Target, a putative transcriptional regulator from Treponema (possibly a single domain of it): MDEKNKPVINLEATAANIKDFRLRKGYSVRDLQKIFGFSSVEAIYGWEKGKYLPSIDNLIILASIYGVSVDDIIIKG

Starting binder, a nanobody: QVQLQESGGGLVQAGSSLRLACAATGSIDFILEMGWYRQAPGKQRGMVAIIMPGDITKYADSVKGRFTISRDNAKNTVYLQMNSLKPEDTATYYCHAWVVRRIGGRPHVYNYWGQGTQVTVSS

Folding the sequences together gives this model.
């Protein structure tokens, strides 16, 4: 297993990917807030700035609404 | 539940215009996509036009420049303006919506279809 294939998530790259997929779909951060039913946009900004990953459940939801797989969102290495 | 109601179909001559409307009603937390698909006898249902948040649209090549999709978010309604109609546009047109409904606080994604409206274009 080379360094690119280590099962360690690259938080910064994954965050950038989450934001890029949102922008491709034309969703605002407030659109995602409505979709998830969050009381604020804080969690979504946290995901897109790389402060923390979405939960596994929230990653599954993101993949579904973006029309991609979880593997497309997650960047390893 | 969610229901999609199409209207605006009919029989017209080639070169004419029609405007379809589709209203979505029911328990909707967010609309991810709405659009129009069509099916002619003996053919598979195919995408005609879709619209997403931010007014991002996609069209089948066969309708580009002739059809325009738009929406009224206040009414959860999409429209398909069909100009320069051709006999090959003859089909049943179905409204489609890709919808989020939160069940127990968790978002779920559902697809809904209308019953269809007939568009017939005579030569």
């Amino acid at each position: 297993m080379d360094e690119k294939n280590k099962p360690v998530i690259n938080l910064e790259a994954t965050a950038a990917n989450i934001k890029d997929f949102r922008l491709r779909k034309g969703y605002s951060v407030r659109d995602l807030q409505k979709i998830f039913g969050f009381s604020s946009v804080e969690a979504i900004y946290g995901w897109e700035k790389g402060k923390y990953l979405p939960s596994i459940d929230n990653l599954i939801i993101l993949a579904s609404i973006y029309g991609v797989s979880v593997d497309d969102i997650i960047i390893k290495g | 539940q969610v229901q999609l109601q199409e209207s605006g179909g009919g029989l017209v001559q080639a070169g004419s215009s029609l405007r379809l409307a589709c209203a979505a009603t029911g328990s909707i937390d967010f609309i991810l996509e709405m659009g129009w698909y069509r099916q002619a006898p003996g053919k598979q249902r195919g995408m005609v036009a879709i619209i997403m948040p931010g007014d991002i649209t996609k069209y089948a090549d066969s309708v580009k420049g002739r059809f325009t999709i738009s929406r009224d978010n206040a009414k959860n309604t999409v429209y398909l303006q069909m100009n320069s109609l051709k006999p090959e546009d003859t089909a049943t047109y179905y409204c489609h919506a890709w919808v989020v409904r939160r069940i127990g606080g968790r978002p779920h994604v559902y697809n809904y279809w209308g019953q269809g409206t007939q568009v017939t274009v005579s030569s």

The site is mostly helical. It includes the target's nonpolar I35, F36, I61 and I65, its charged or polar R24, K25, D31, K34, D57, N58 and S64, and its loop residues G26, Y27 and G37. Numbering runs sequentially along each chain, without an antibody scheme. Every structure and binding outcome here is computed, and none has been measured.

Each trial edits the binder and is compared with the parent sequence, the best design so far.

Trial 1. The binder's L32, in CDR1, rests against the target's Y27, I35 and I65, and its R106, in CDR3, forms a salt bridge with the target's D57. Is L to F at position 32, with R to Y at position 106, harmful or helpful to the modelled complex?

Prediction: Very harmful. No reliable binding arrangement emerges. The larger ring may crowd position 32, and tyrosine cannot form the salt bridge, but the two effects cannot be separated.

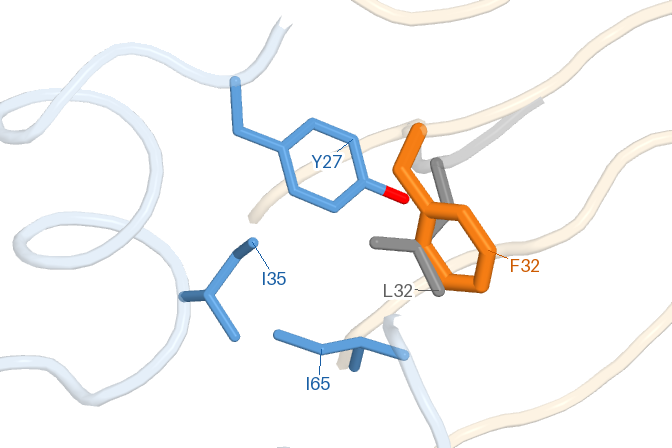
L to F at position 32, overlaid on the parent's pose near Y27, I35 and I65, with the old side chain gray, the new one orange and target residues blue. These views use one predicted model apiece and draw its polar contacts as dashes; the text counts only contacts that most of the models share.

Trial 2. F30, in CDR1, lies against the target's D31, K34 and I35. If we swap in F to T at position 30, does the modelled binder hold on any differently?

Prediction: Yes, it holds far less well, and its placement becomes uncertain. Threonine is probably too small to cover the surface that the ring does.

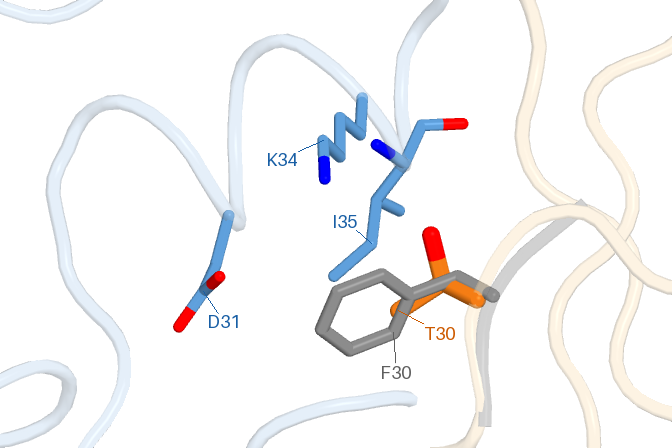
F to T at position 30, overlaid on the parent's pose near the target's D31, K34 and I35.

Trial 3. G54, in CDR2, only grazes the target's G26. Up, down, or flat: predicted binding after G to D at position 54?

Prediction: Flat. Aspartate grazes G26 too, suggesting that this position is too peripheral for the added charge to matter. The edit is not kept.

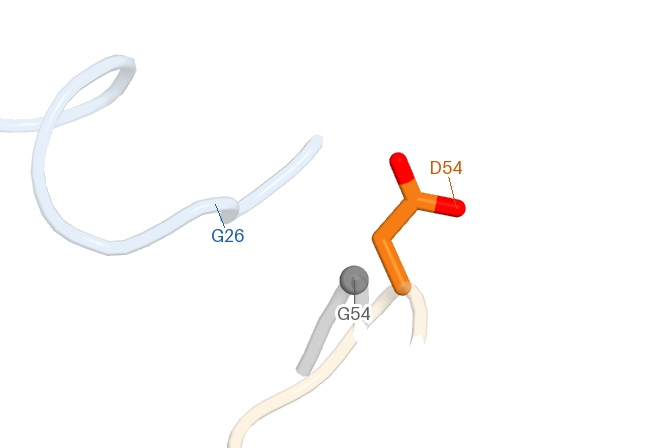
G to D at position 54, with the target's G26.

Trial 4. In CDR3, R102 hydrogen-bonds to the backbone of the target's K34 and touches G37, while G104 has no steady contact. In what direction, if any, would R to H at position 102, with G to R at position 104, move predicted binding?

Prediction: Upward. H102 hydrogen-bonds to the target's backbone at both K34 and I35, while R104 finds no lasting partner. The compact histidine may suit this helix end, though neither edit is tested alone. Both enter the parent sequence.

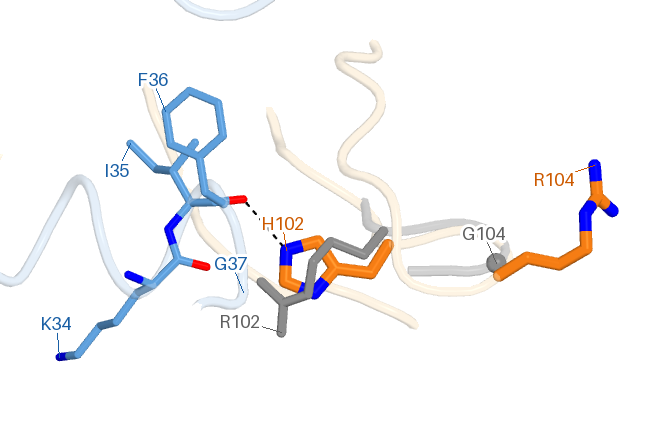
R to H at position 102 and G to R at position 104, with the target's K34, I35, F36 and G37.

Trial 5. L32 meets the target's Y27, I35 and I65, and V100, in CDR3, also touches I35. Is L to V at position 32, with V to P at position 100, expected to be affinity-enhancing or affinity-reducing?

Prediction: Expected to be strongly reducing, with no dependable placement on the target. Valine shortens the reach of position 32 and proline may distort CDR3, so either could be responsible.

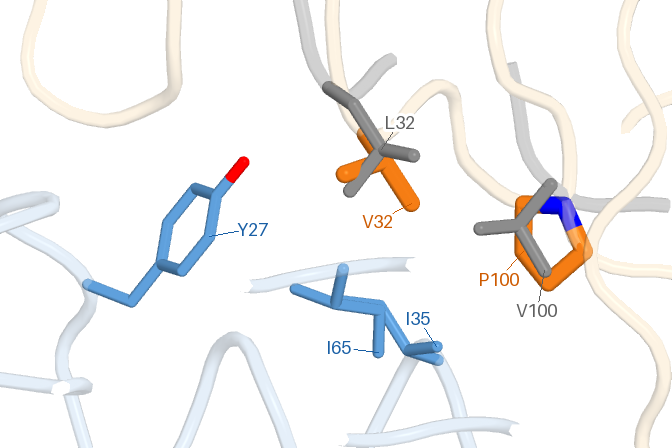
L to V at position 32 and V to P at position 100, with the target's Y27, I35 and I65.

Trial 6. In the current parent sequence, R106 hydrogen-bonds to the target's N58. Is R to A at position 106 harmful or helpful to the modelled complex?

Prediction: Harmful. Alanine makes no steady contact, and its methyl group cannot replace the hydrogen bond, which likely explains the loss.

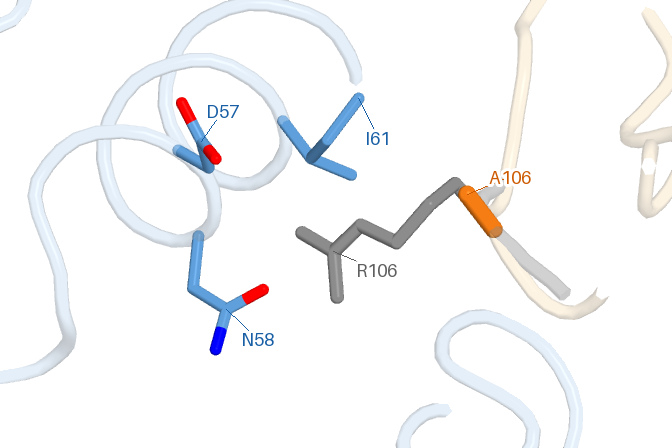
R to A at position 106, with the target's D57, N58 and I61.

Trial 7. If we swap in R to H at position 106, again replacing the partner of the target's N58, does the modelled binder hold on any differently?

Prediction: Yes, it loses some hold. Histidine can form hydrogen bonds but keeps no contact here, suggesting that arginine's length or charge matters.

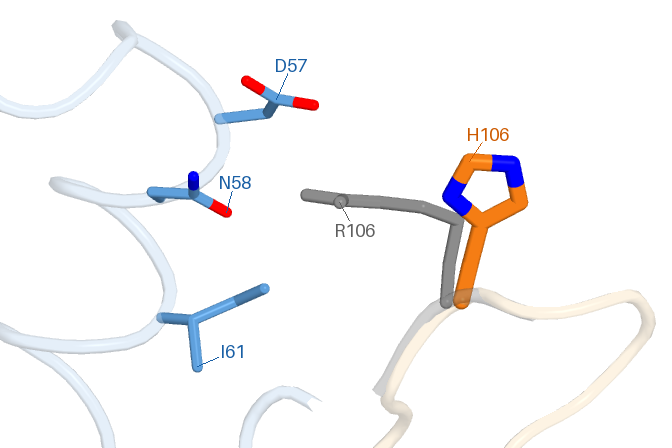
R to H at position 106, with the target's D57, N58 and I61.

Trial 8. F30 covers the target's D31, K34 and I35, and R106 bonds to its N58. Up, down, or flat: predicted binding after F to P at position 30, with R to I at position 106?

Prediction: Far down, with no trustworthy pose. The aromatic ring and the hydrogen-bonding group go together, and both losses may contribute.

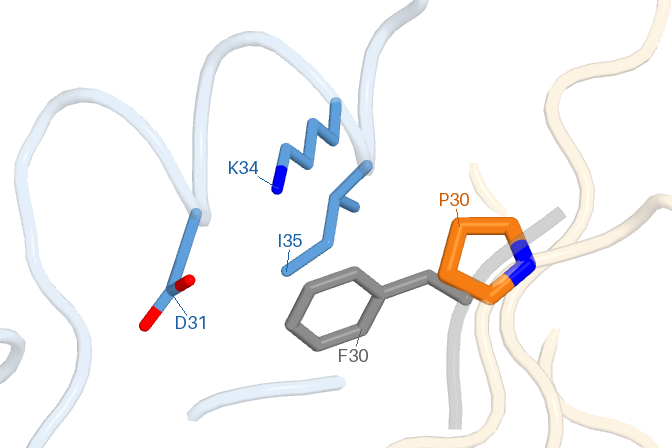
F to P at position 30, overlaid on the parent's pose near the target's D31, K34 and I35.

Trial 9. In what direction, if any, would F to V at position 30, against the target's D31, K34 and I35, move predicted binding?

Prediction: Sharply downward, and the binder's placement is again unclear. Nonpolar valine fares like threonine, so the position seems to need the ring's size or flat shape.

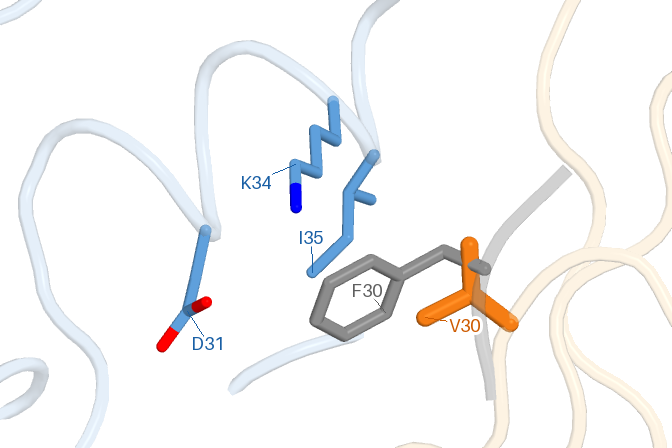
F to V at position 30, with the target's D31, K34 and I35.

Trial 10. In CDR3, W98 leans on the target's S64 and I65, while Y110 has no regular partner. Is W to F at position 98, with Y to F at position 110, expected to be affinity-enhancing or affinity-reducing?

Prediction: Expected to be reducing. Neither phenylalanine stays in contact with the target. The smaller ring at 98 plausibly falls short of the helix, though an effect from 110 cannot be excluded.

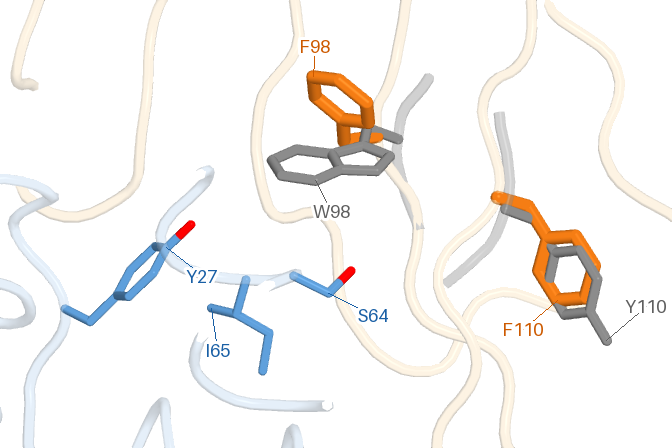
W to F at position 98 and Y to F at position 110, with the target's Y27, S64 and I65.

Trial 11. The binder's I56, in CDR2, brushes the target's K25 and G26. Is I to V at position 56 harmful or helpful to the modelled complex?

Prediction: Neither; roughly neutral. Valine gives up those faint contacts, which apparently contribute little. The parent sequence keeps isoleucine.

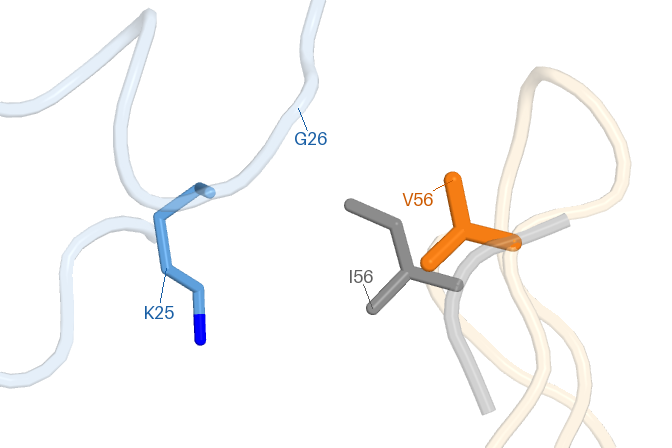
I to V at position 56, with the target's K25 and G26.

Trial 12. L32 sits among the target's Y27, I35 and I65. If we swap in L to V at position 32 alone, does the modelled binder hold on any differently?

Prediction: Yes, it holds far less well and has no well-defined pose. This edit is therefore enough to produce a drop like that in trial 5. Valine is shorter and branches nearer the backbone, so it probably fills the patch poorly.

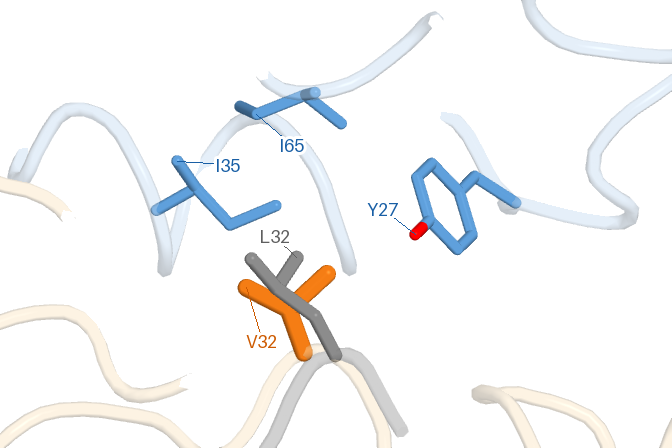
L to V at position 32, with the target's Y27, I35 and I65.

Trial 13. M52, in CDR2, touches the target's K25 in the starting design but has no steady contact in the current parent sequence. Up, down, or flat: predicted binding after M to R at position 52?

Prediction: Far up. R52 hydrogen-bonds to the backbone of K25 and lies against Y27, and the binder's L32 gains a backbone hydrogen bond to Y27. These gains seem to outweigh having a positive charge close to that of K25. The edit joins the parent sequence.

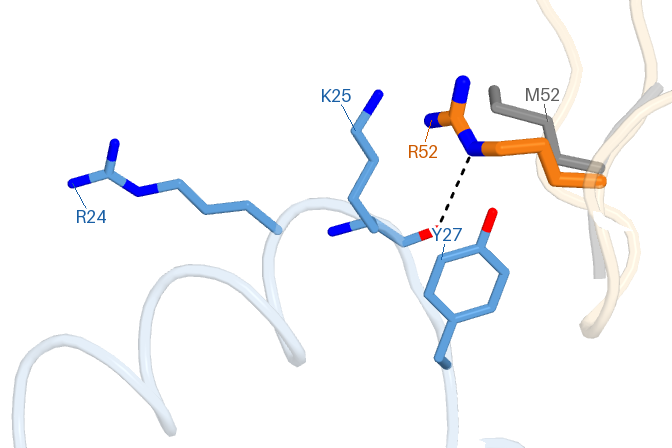
M to R at position 52, with the target's R24, K25 and Y27.

Trial 14. L32 now has that backbone bond as well as its packing with the target's Y27, I35 and I65. In what direction, if any, would L to T at position 32 move predicted binding?

Prediction: Steeply downward. Threonine still touches Y27 but loses the hydrogen bond and the isoleucines. The binder's F30 picks up Y27, while its W98 loses I65. A short, polar side chain seems unable to span the patch.

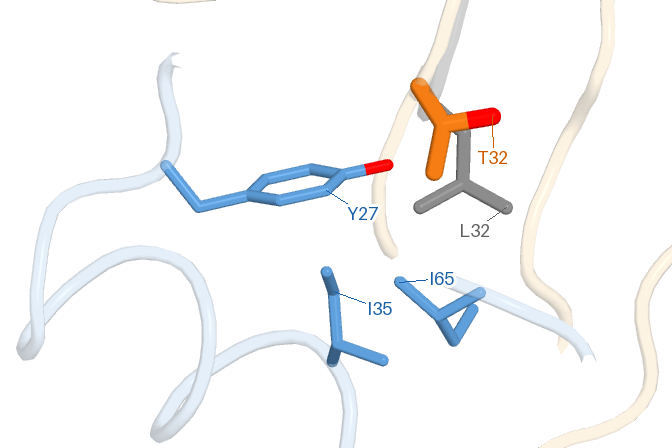
L to T at position 32, with the target's Y27, I35 and I65.

Trial 15. Is L to D at position 32, in the same spot among the target's Y27, I35 and I65, expected to be affinity-enhancing or affinity-reducing?

Prediction: Expected to be strongly reducing, leaving the pose unresolved. Aspartate branches at the same carbon as leucine, but burying its charge among nonpolar side chains is probably costly.

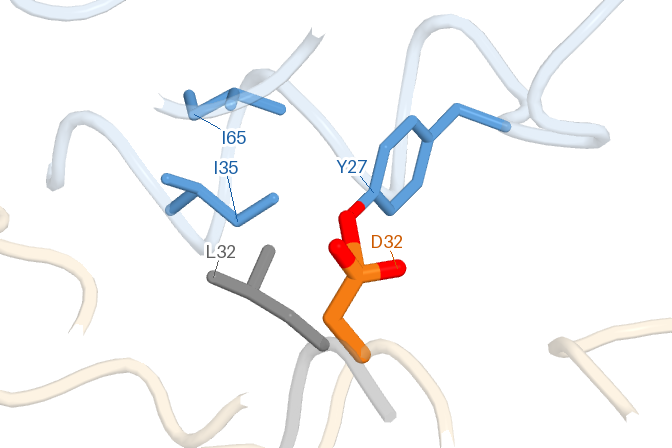
L to D at position 32, with the target's Y27, I35 and I65.

Trial 16. V109, in CDR3, just skims the target's S64 and I65. Is V to Q at position 109 harmful or helpful to the modelled complex?

Prediction: Helpful. Q109 hydrogen-bonds to S64, likely because its longer, polar side chain can reach the serine. Elsewhere, the binder's F30 gains contact with Y27 and its I56 with G26, while V100 loses I35. The edit is kept.

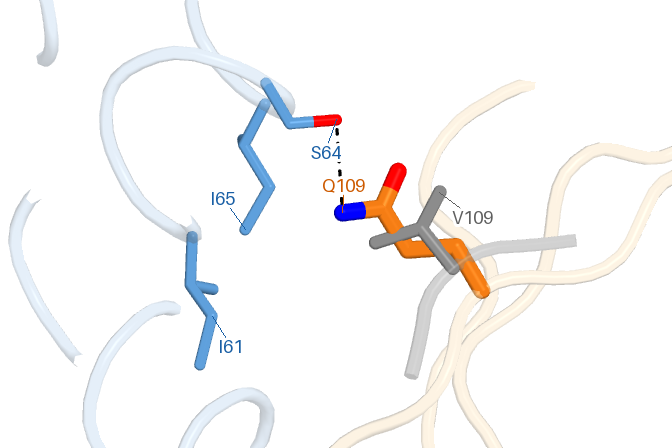
V to Q at position 109, with the target's I61, S64 and I65.

The best design overall carries M to R at position 52, R to H at position 102, G to R at position 104 and V to Q at position 109. It is predicted to bind far better than the starting design, and its interface is modelled with confidence.

Final sequence: QVQLQESGGGLVQAGSSLRLACAATGSIDFILEMGWYRQAPGKQRGMVAIIRPGDITKYADSVKGRFTISRDNAKNTVYLQMNSLKPEDTATYYCHAWVVRHIRGRPHQYNYWGQGTQVTVSS

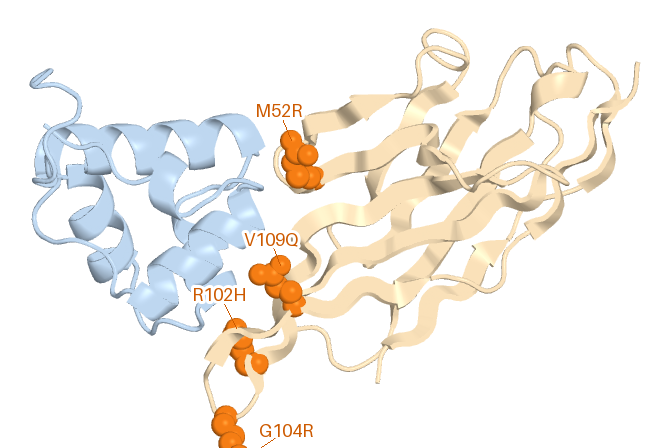
The final complex, with the target pale blue, the binder pale orange and side chains that differ from the start as orange spheres.

Against this target, the predictions favor a closely fitted nonpolar core on Y27, I35 and I65. The binder's F30 and L32 appear to carry it, with a broad ring at 30 and leucine's length and shape at 32. W98 supports them at I65. The binder's P53 and P107 also touch the target, at Y27 and at F36 and I61 respectively, but neither is tested.

Around that core, the predictions favor hydrogen-bonding side chains of suitable reach: R52 to the target's K25 backbone, R106 to N58, Q109 to S64, and H102, tested only with R104, to the K34 and I35 backbone. The edits tried at binder positions 54 and 56 make little difference. The predictions argue against small side chains at 30, shorter, polar or charged ones at 32, shorter ones at 106, and probably a smaller ring at 98.